Designing a minibinder against a Pseudomonas DUF1652 protein

The target is a DUF1652 domain-containing protein from Pseudomonas.

Target sequence: MFLSALELRNIIESSFLPKRCQCTLSPDLHMTVKVFGDHETDRVDLVVTGIDAASLNGCREINDLIAELRYDLANPPDSQSSRPRIRAH

Starting minibinder: SEEEEEEEFLRELFQRIPEPFLTIYMHVAVKIMRLLRRGDEEEVFRFLTPGDMEEMIRIMRRFRRRVPRRFRRRFERMLRSLERLYERMMR

A model of the two together, with the target as the first chain:
Amino acid sequence: MFLSALELRNIIESSFLPKRCQCTLSPDLHMTVKVFGDHETDRVDLVVTGIDAASLNGCREINDLIAELRYDLANPPDSQSSRPRIRAH
Amino acid sequence: SEEEEEEEFLRELFQRIPEPFLTIYMHVAVKIMRLLRRGDEEEVFRFLTPGDMEEMIRIMRRFRRRVPRRFRRRFERMLRSLERLYERMMR
């Protein structure tokens, strides 16, 4: 993977500013993104799990992921649990 | 350190210009600069197509006027380095 785990986390977390975002990567390269509410609580506005970080090999893949996450944040999905985000283009 | 300066540059830039495309490309641009300092041009070409480079340069040019004054010199040097690299890719 061209980007390190830290670099990928920084890109994704920076993409949601000013909202706080926590991006974690498991040893099997599955990523979880949590986007928090804007105010004084630790309320989570979006949780997406099971993101295949190994497939994020280029700028297009990363951009597509961020666009999907932003869409989900604006249009909350019914599930806040584990959901695979493996897509072919 | 240079890496700490790069991290501060990115943090301040994104606070002023919270644009997702710019965020992605500026992190990638910093990675490219680090690789070039190590002489790893082949790794850059393995990751990026000429089209990716062209788009990155286009986005940077679009936002260059919004870069905070204290980071303009760094931003411009980075953009010129990427432009020269792109020219080599097209050879």

All structures and outcomes here are computed predictions rather than measurements, and real binding may differ.

Q: What happens with K31->F in the binder's helix 2 and F47->I in its helix 3?

A: The variant underperforms the starting design in silico. Originally, K31 forms a salt bridge with target E7 and a hydrogen bond to the backbone of target F2, while F47 rests against target F2, N57 and G58. Phenylalanine can make neither of lysine's polar interactions, which may matter, but the variant has no reliable placement and neither substitution is tested alone.

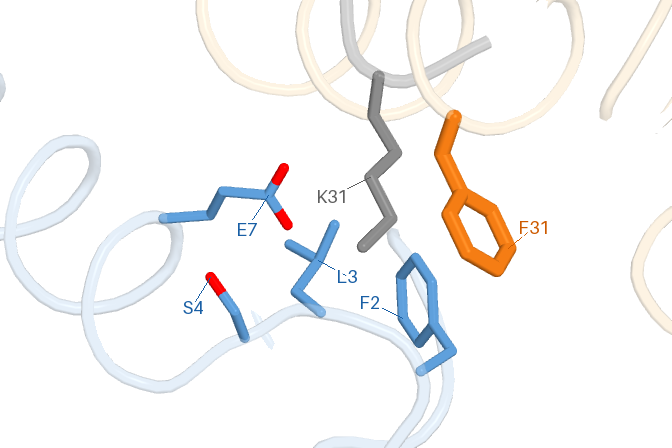
K31->F, with the old side chain in gray, the new one in orange, and target F2, L3, S4 and E7 in blue. Dashes in these pictures mark polar contacts in a single prediction; only those that persist from model to model count as bonds in the text.

Q: What does T49->S do in a binder loop?

A: Computed binding stays about level. T49 has no consistent contact with the target, so losing its methyl group plausibly costs little, though the variant's binding position is uncertain. The starting design remains the running best.

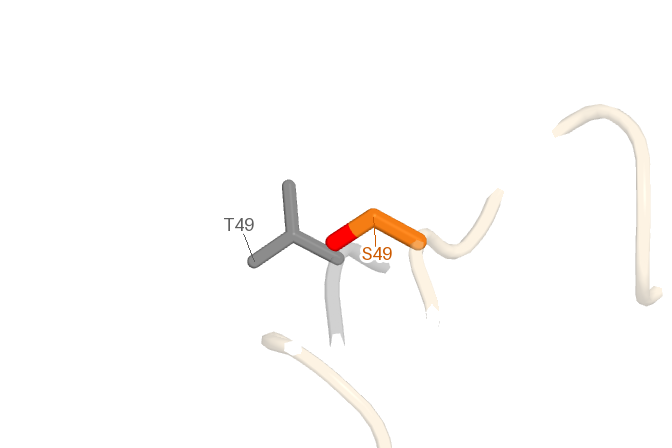
T49->S, with no target residue close enough to draw.

Q: How do I24->E and L35->F, both in helix 2, fare together?

A: The pair is predicted to bind worse. I24 lies against target N63 and I66, and L35 against target F2. Glutamate may put a charge where a hydrophobic side chain fits, or the larger ring at 35 may crowd its neighbors. Without a dependable model of the new complex, both ideas are guesses.

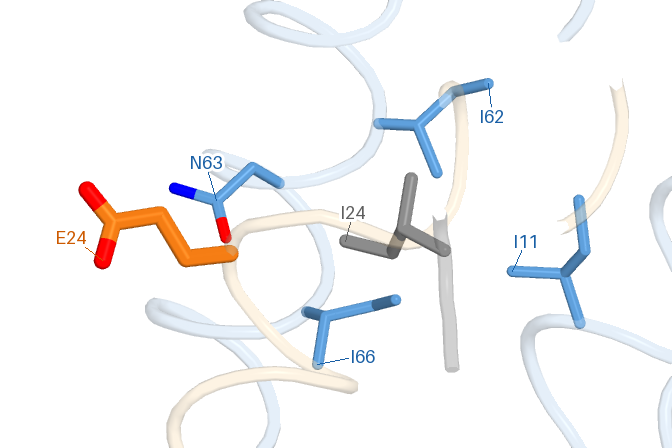
I24->E, with the variant laid onto the earlier design's pose, beside target I11, I62, N63 and I66.

Q: What about K31->F with R34->K in helix 2 and F47->Q in helix 3?

A: The predicted effect is negative. Both K31 and R34 start out in salt bridges with target E7. Lysine keeps the charge at 34, but position 31 loses its own, and position 47 loses the ring that meets target F2. The new contacts are unresolved. K31->F also appears in the first round, making it a suspect without isolating it.

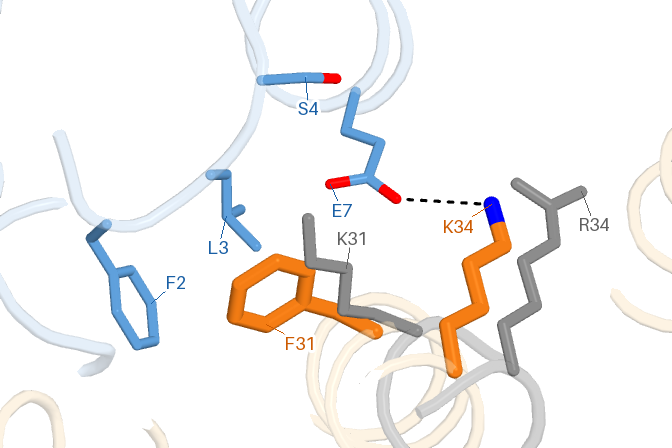
K31->F and R34->K near target F2, L3, S4 and E7.

Q: What comes of F21->E and R37->K in helix 2, along with F47->N?

A: This variant outperforms the start in silico and becomes the running best, with all three substitutions carried forward. F21 leans on target N63, whereas E21 only grazes it. Position 37 has no regular contact before or after. N47 stays against target F2 but lets go of target N57 and G58, and binder L48 now reaches target F2 as well. Replacing two bulky rings with polar groups may let the binder settle differently, though the credit cannot be divided.

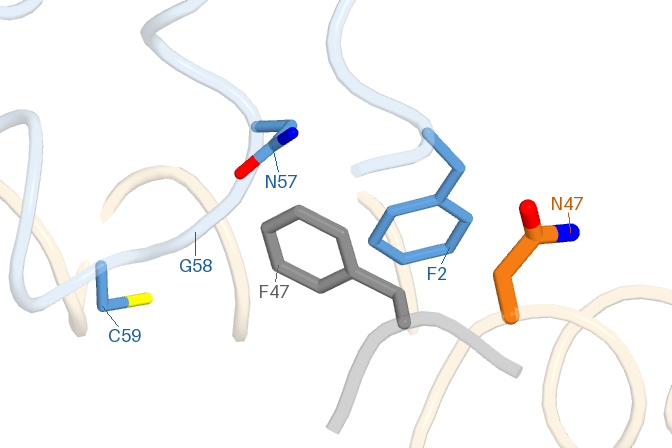
F47->N beside target F2, N57, G58 and C59.

Q: How does the design respond to T23->I and I32->T in helix 2?

A: Computed binding goes up, and both substitutions join the running best. T23 touches target I11 and S14, and isoleucine keeps these while adding target S15. Position 32 only brushes target F2 in either form. Extra hydrophobic surface against the target helix is the likelier explanation, although this round alone cannot separate the two changes.

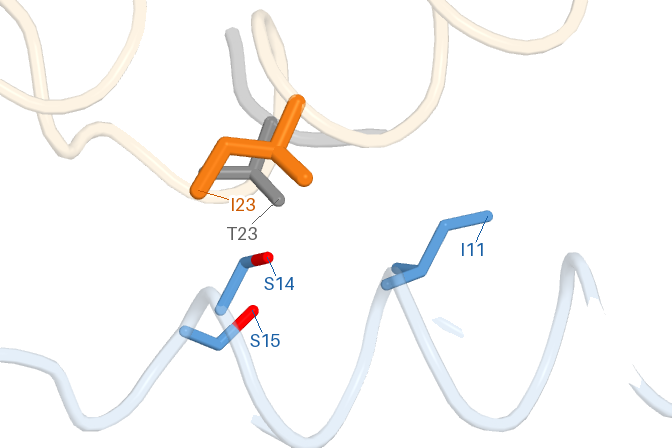
T23->I against target I11, S14 and S15.

Q: What does I24->T do by itself?

A: The modelled interface deteriorates. In the running best, I24 nestles among target C59, I62, N63 and I66. Threonine keeps target C59, touches target I11 and hydrogen-bonds to target N63, but loses target I62 and I66. The new hydrogen bond apparently does not repay the lost hydrophobic packing.

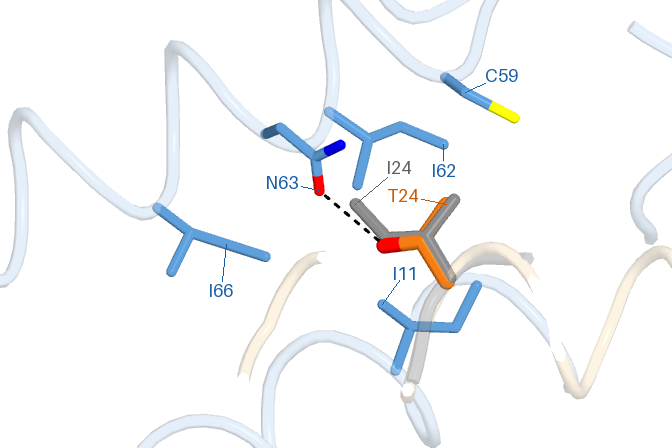
I24->T among target I11, C59, I62, N63 and I66.

Q: And I23->S, one position earlier in the helix?

A: The serine variant is predicted to bind worse. I23 spans target I11, S14 and S15, while S23 offers only a hydrogen bond to target S14. This single substitution suggests that nonpolar bulk matters at 23, even opposite two target serines, and supports the reading of T23->I above.

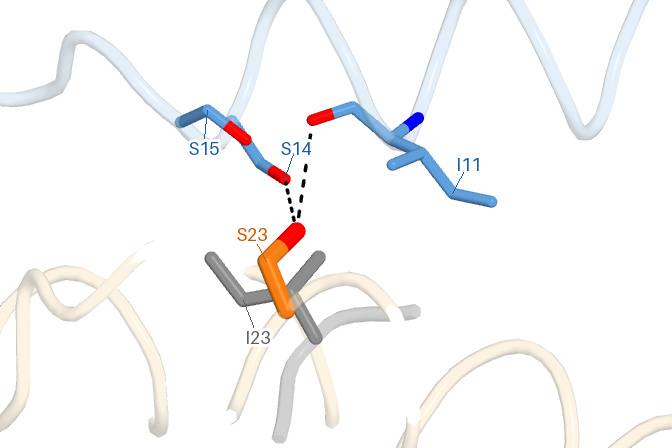
I23->S beside target I11, S14 and S15.

Q: What is the effect of V28->S in helix 2?

A: Computed binding goes down sharply. V28 sits against target F2 and L3, two hydrophobic residues in the N-terminal loop. A smaller, polar serine probably makes a poor partner for them, but the variant cannot be placed with confidence, so its contacts are unknown.

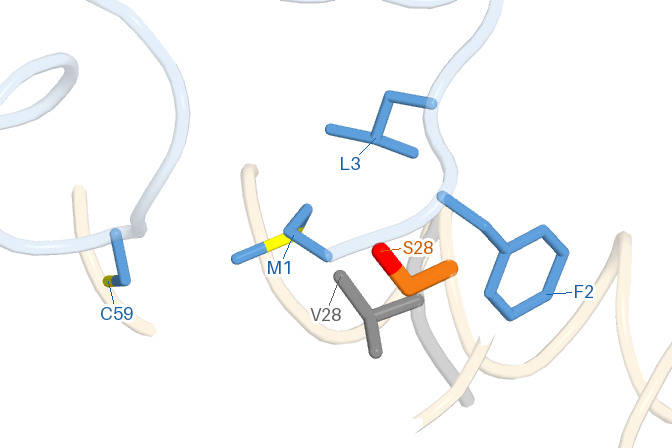
V28->S near target M1, F2, L3 and C59.

Q: How do I23->V, K31->P and L35->A work out along helix 2?

A: The predicted effect is strongly negative. V23 retains target I11 but falls short of target S14 and S15. P31 scarcely reaches target E7, losing the salt bridge and the hydrogen bond to target F2's backbone. A35 gives up target F2, and binder V28 loses target L3. Proline also lacks the backbone NH that a helix uses for hydrogen bonding, so distortion may add to the cost of three shorter side chains.

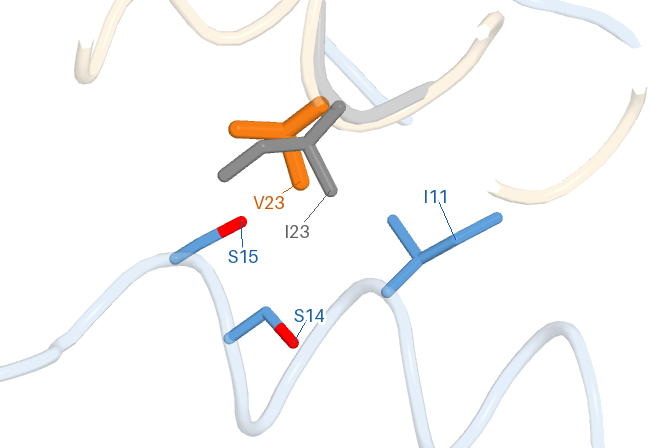
I23->V next to target I11, S14 and S15.

Q: What happens with L48->Y, in the loop after helix 3?

A: The modelled interface improves greatly, and this becomes the running best. L48 contacts target F2, whereas Y48 lies against target M1, pairing an aromatic ring with methionine, often a favorable match. Elsewhere, binder helix 1 gains contacts: R11 meets target L17, and Q15 meets target L17 and P18. In exchange, V28 largely withdraws from target L3, and K31 loses its hydrogen bond to target F2's backbone. The benefit may therefore come from a shift in how the whole binder sits as well as from the ring itself.

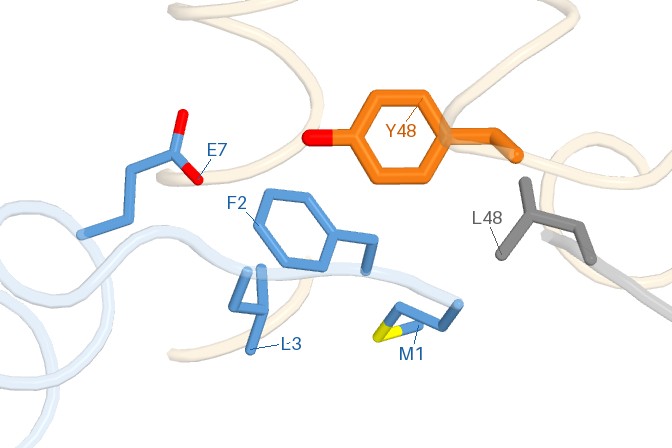
L48->Y beside target M1, F2, L3 and E7.

Q: Where do I24->N and V28->A lead?

A: The pair underperforms in silico by a wide margin. I24 now fits against target I11, C59, I62 and N63, while V28 only skims target M1 and L3. A polar asparagine in that mostly hydrophobic patch would echo the trouble with threonine. However, alanine could contribute too, and the variant yields no trustworthy binding geometry.

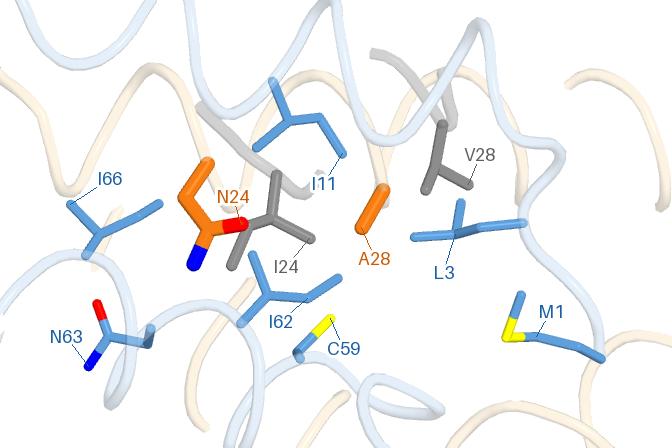
I24->N and V28->A with target M1, L3, I11, C59, I62, N63 and I66.

Q: What about I24->L and H27->N in helix 2, plus N47->W in helix 3?

A: This combination is predicted to bind far worse. L24 keeps the same partners as isoleucine. H27 touches target N10 and I11 and hydrogen-bonds to target S14, but the shorter N27 retains only target I11. W47 covers target M1 and F2, yet lacks N47's backbone-to-backbone hydrogen bond with target F2. Although Y48 picks up target F2, helix 1 loosens: R11 and Q15 lose target L17, and F14 loses target S14. The bulky tryptophan may tilt the binder, or the histidine may be a needed anchor.

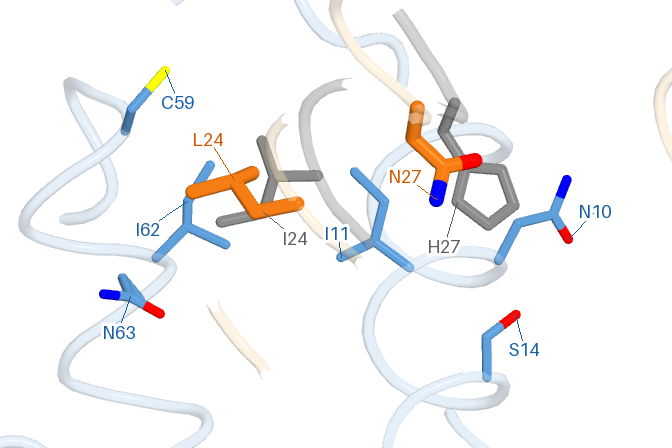
I24->L and H27->N facing target N10, I11, S14, C59, I62 and N63.

Q: What follows from Y25->D and K31->L in helix 2?

A: Computed binding drops steeply. Y25 lays its ring against target M1 and C59, and K31 pairs with target E7. The substitutions put a charge opposite nonpolar side chains and remove one opposite an acid. Either mismatch could be responsible, and the variant's placement is too uncertain to tell.

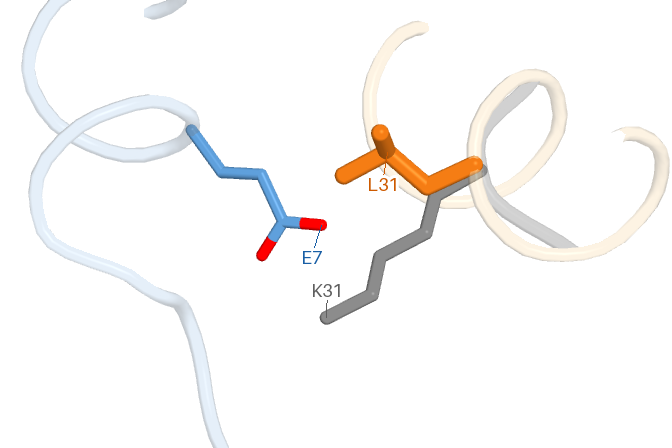
K31->L near target E7, with the variant laid onto the earlier design's pose.

Q: How does the binder take Y48->N in the loop and D52->M in helix 4?

A: The modelled interface deteriorates. Y48 and D52 both touch target M1, with D52 also hydrogen-bonding to its backbone. N48 makes no lasting contact, and M52, whose side chain is ill suited to that bond, meets target F2 instead. Y25 also loses target M1, I24 loses target N63, and N47 loses its backbone bond to target F2. Together, the changes seem to loosen the hold on the target's N-terminus.

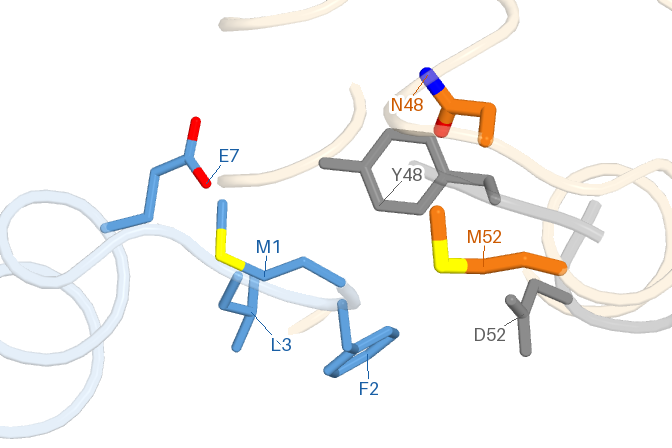
Y48->N and D52->M around target M1, F2, L3 and E7.

Q: What does the charge reversal R77->E do in helix 5?

A: Predicted binding is essentially unchanged, and the running best stays. Neither residue has a steady contact with the target, which probably explains why the charge makes so little difference.

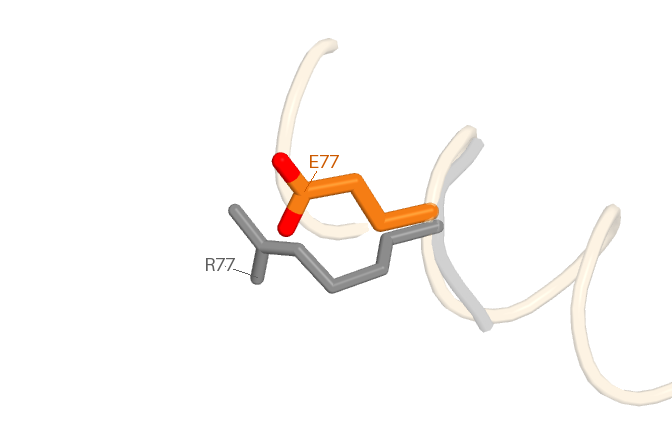
R77->E, with no target residue near enough to show.

Q: What happens when Y25->F is paired with H27->Y?

A: The predicted effect is about neutral, and neither substitution is kept. F25 still contacts target M1 and C59, suggesting that the tyrosine hydroxyl is dispensable there. Y27 reproduces histidine's packing against target N10 and I11 and its hydrogen bond to target S14. Binder I24 loses target N63, but the new rings appear to do much the same jobs as the old.

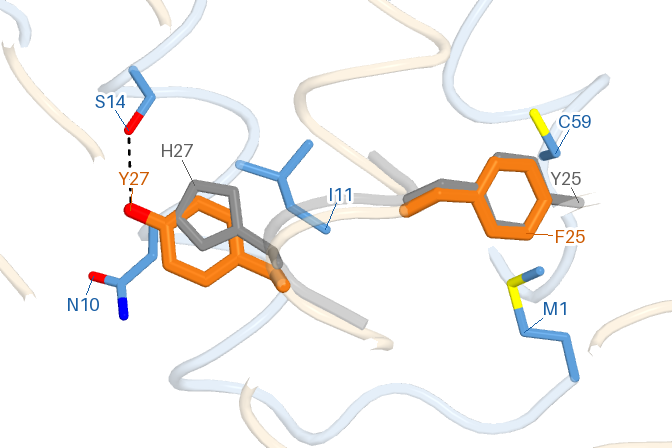
H27->Y and Y25->F beside target M1, N10, I11, S14 and C59.

Q: How do V28->I in helix 2, Y48->I in the loop and R66->K in helix 4 fare?

A: The variant underperforms heavily in silico. I28 makes firmer contact with target L3 than valine does, and binder position 66 has no regular target contact either way. I48 loses tyrosine's contact with target M1. Meanwhile Y25 loses target M1, Q15 loses target P18, and P20 loses target N63. Removing the ring at 48 is a plausible cause, consistent with earlier rounds, but it is not isolated here.

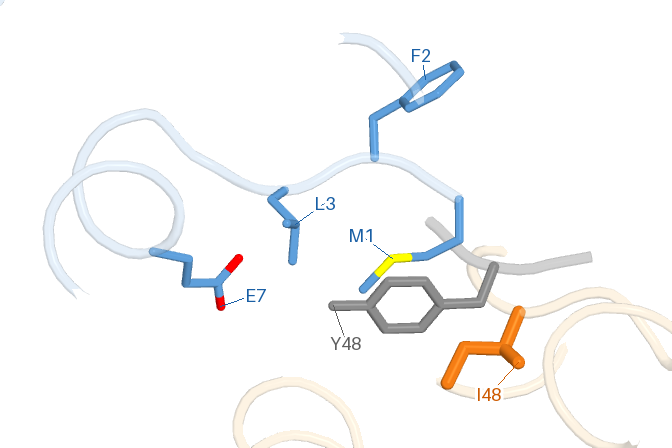
Y48->I near target M1, F2, L3 and E7.

The overall best is the design from the L48->Y round. It carries F21->E, T23->I, I32->T, R37->K, F47->N and L48->Y, has a confidently modelled interface, and is predicted to bind far better than the start.

Final sequence: SEEEEEEEFLRELFQRIPEPELIIYMHVAVKTMRLLKRGDEEEVFRNYTPGDMEEMIRIMRRFRRRVPRRFRRRFERMLRSLERLYERMMR

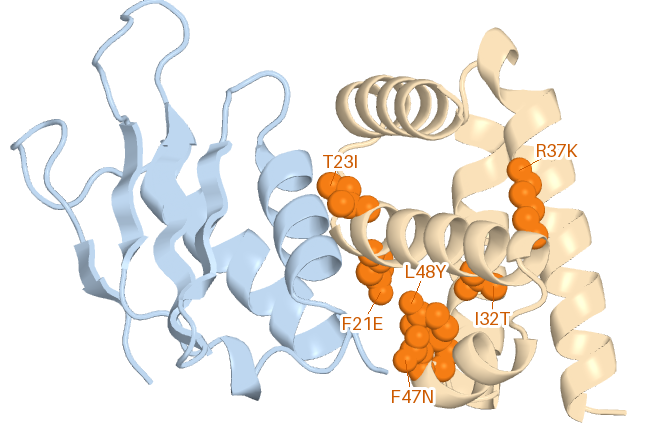
The whole final complex, with the target in pale blue, the binder in pale orange, and side chains that differ from the start as orange spheres.

The predictions favor a binder whose helix 2 presents hydrophobic side chains to the target's helices. Isoleucine suits position 23, against target I11, S14 and S15, and position 24, against target I11, C59, I62 and N63. Valine is favored over serine at 28, although its final contacts are light. Around these, the models favor an aromatic ring at 25, a ring that can hydrogen-bond to target S14 at 27, and lysine at 31 opposite target E7, though the evidence for these three comes from combined substitutions.

At the target's N-terminus, the clearest preference is tyrosine at 48, against target M1. Binder D52 and N47 add hydrogen bonds to the backbone of target M1 and F2, while R11, F14 and Q15 extend the interface to target S14, L17 and P18. The predictions argue against small polar residues at 23, 24 and 28 and, less directly, against losing the charge at 31 or the rings at 25, 27 and 48. At 23 and 24 in particular, they favor keeping hydrophobic packing over trading it for a hydrogen bond.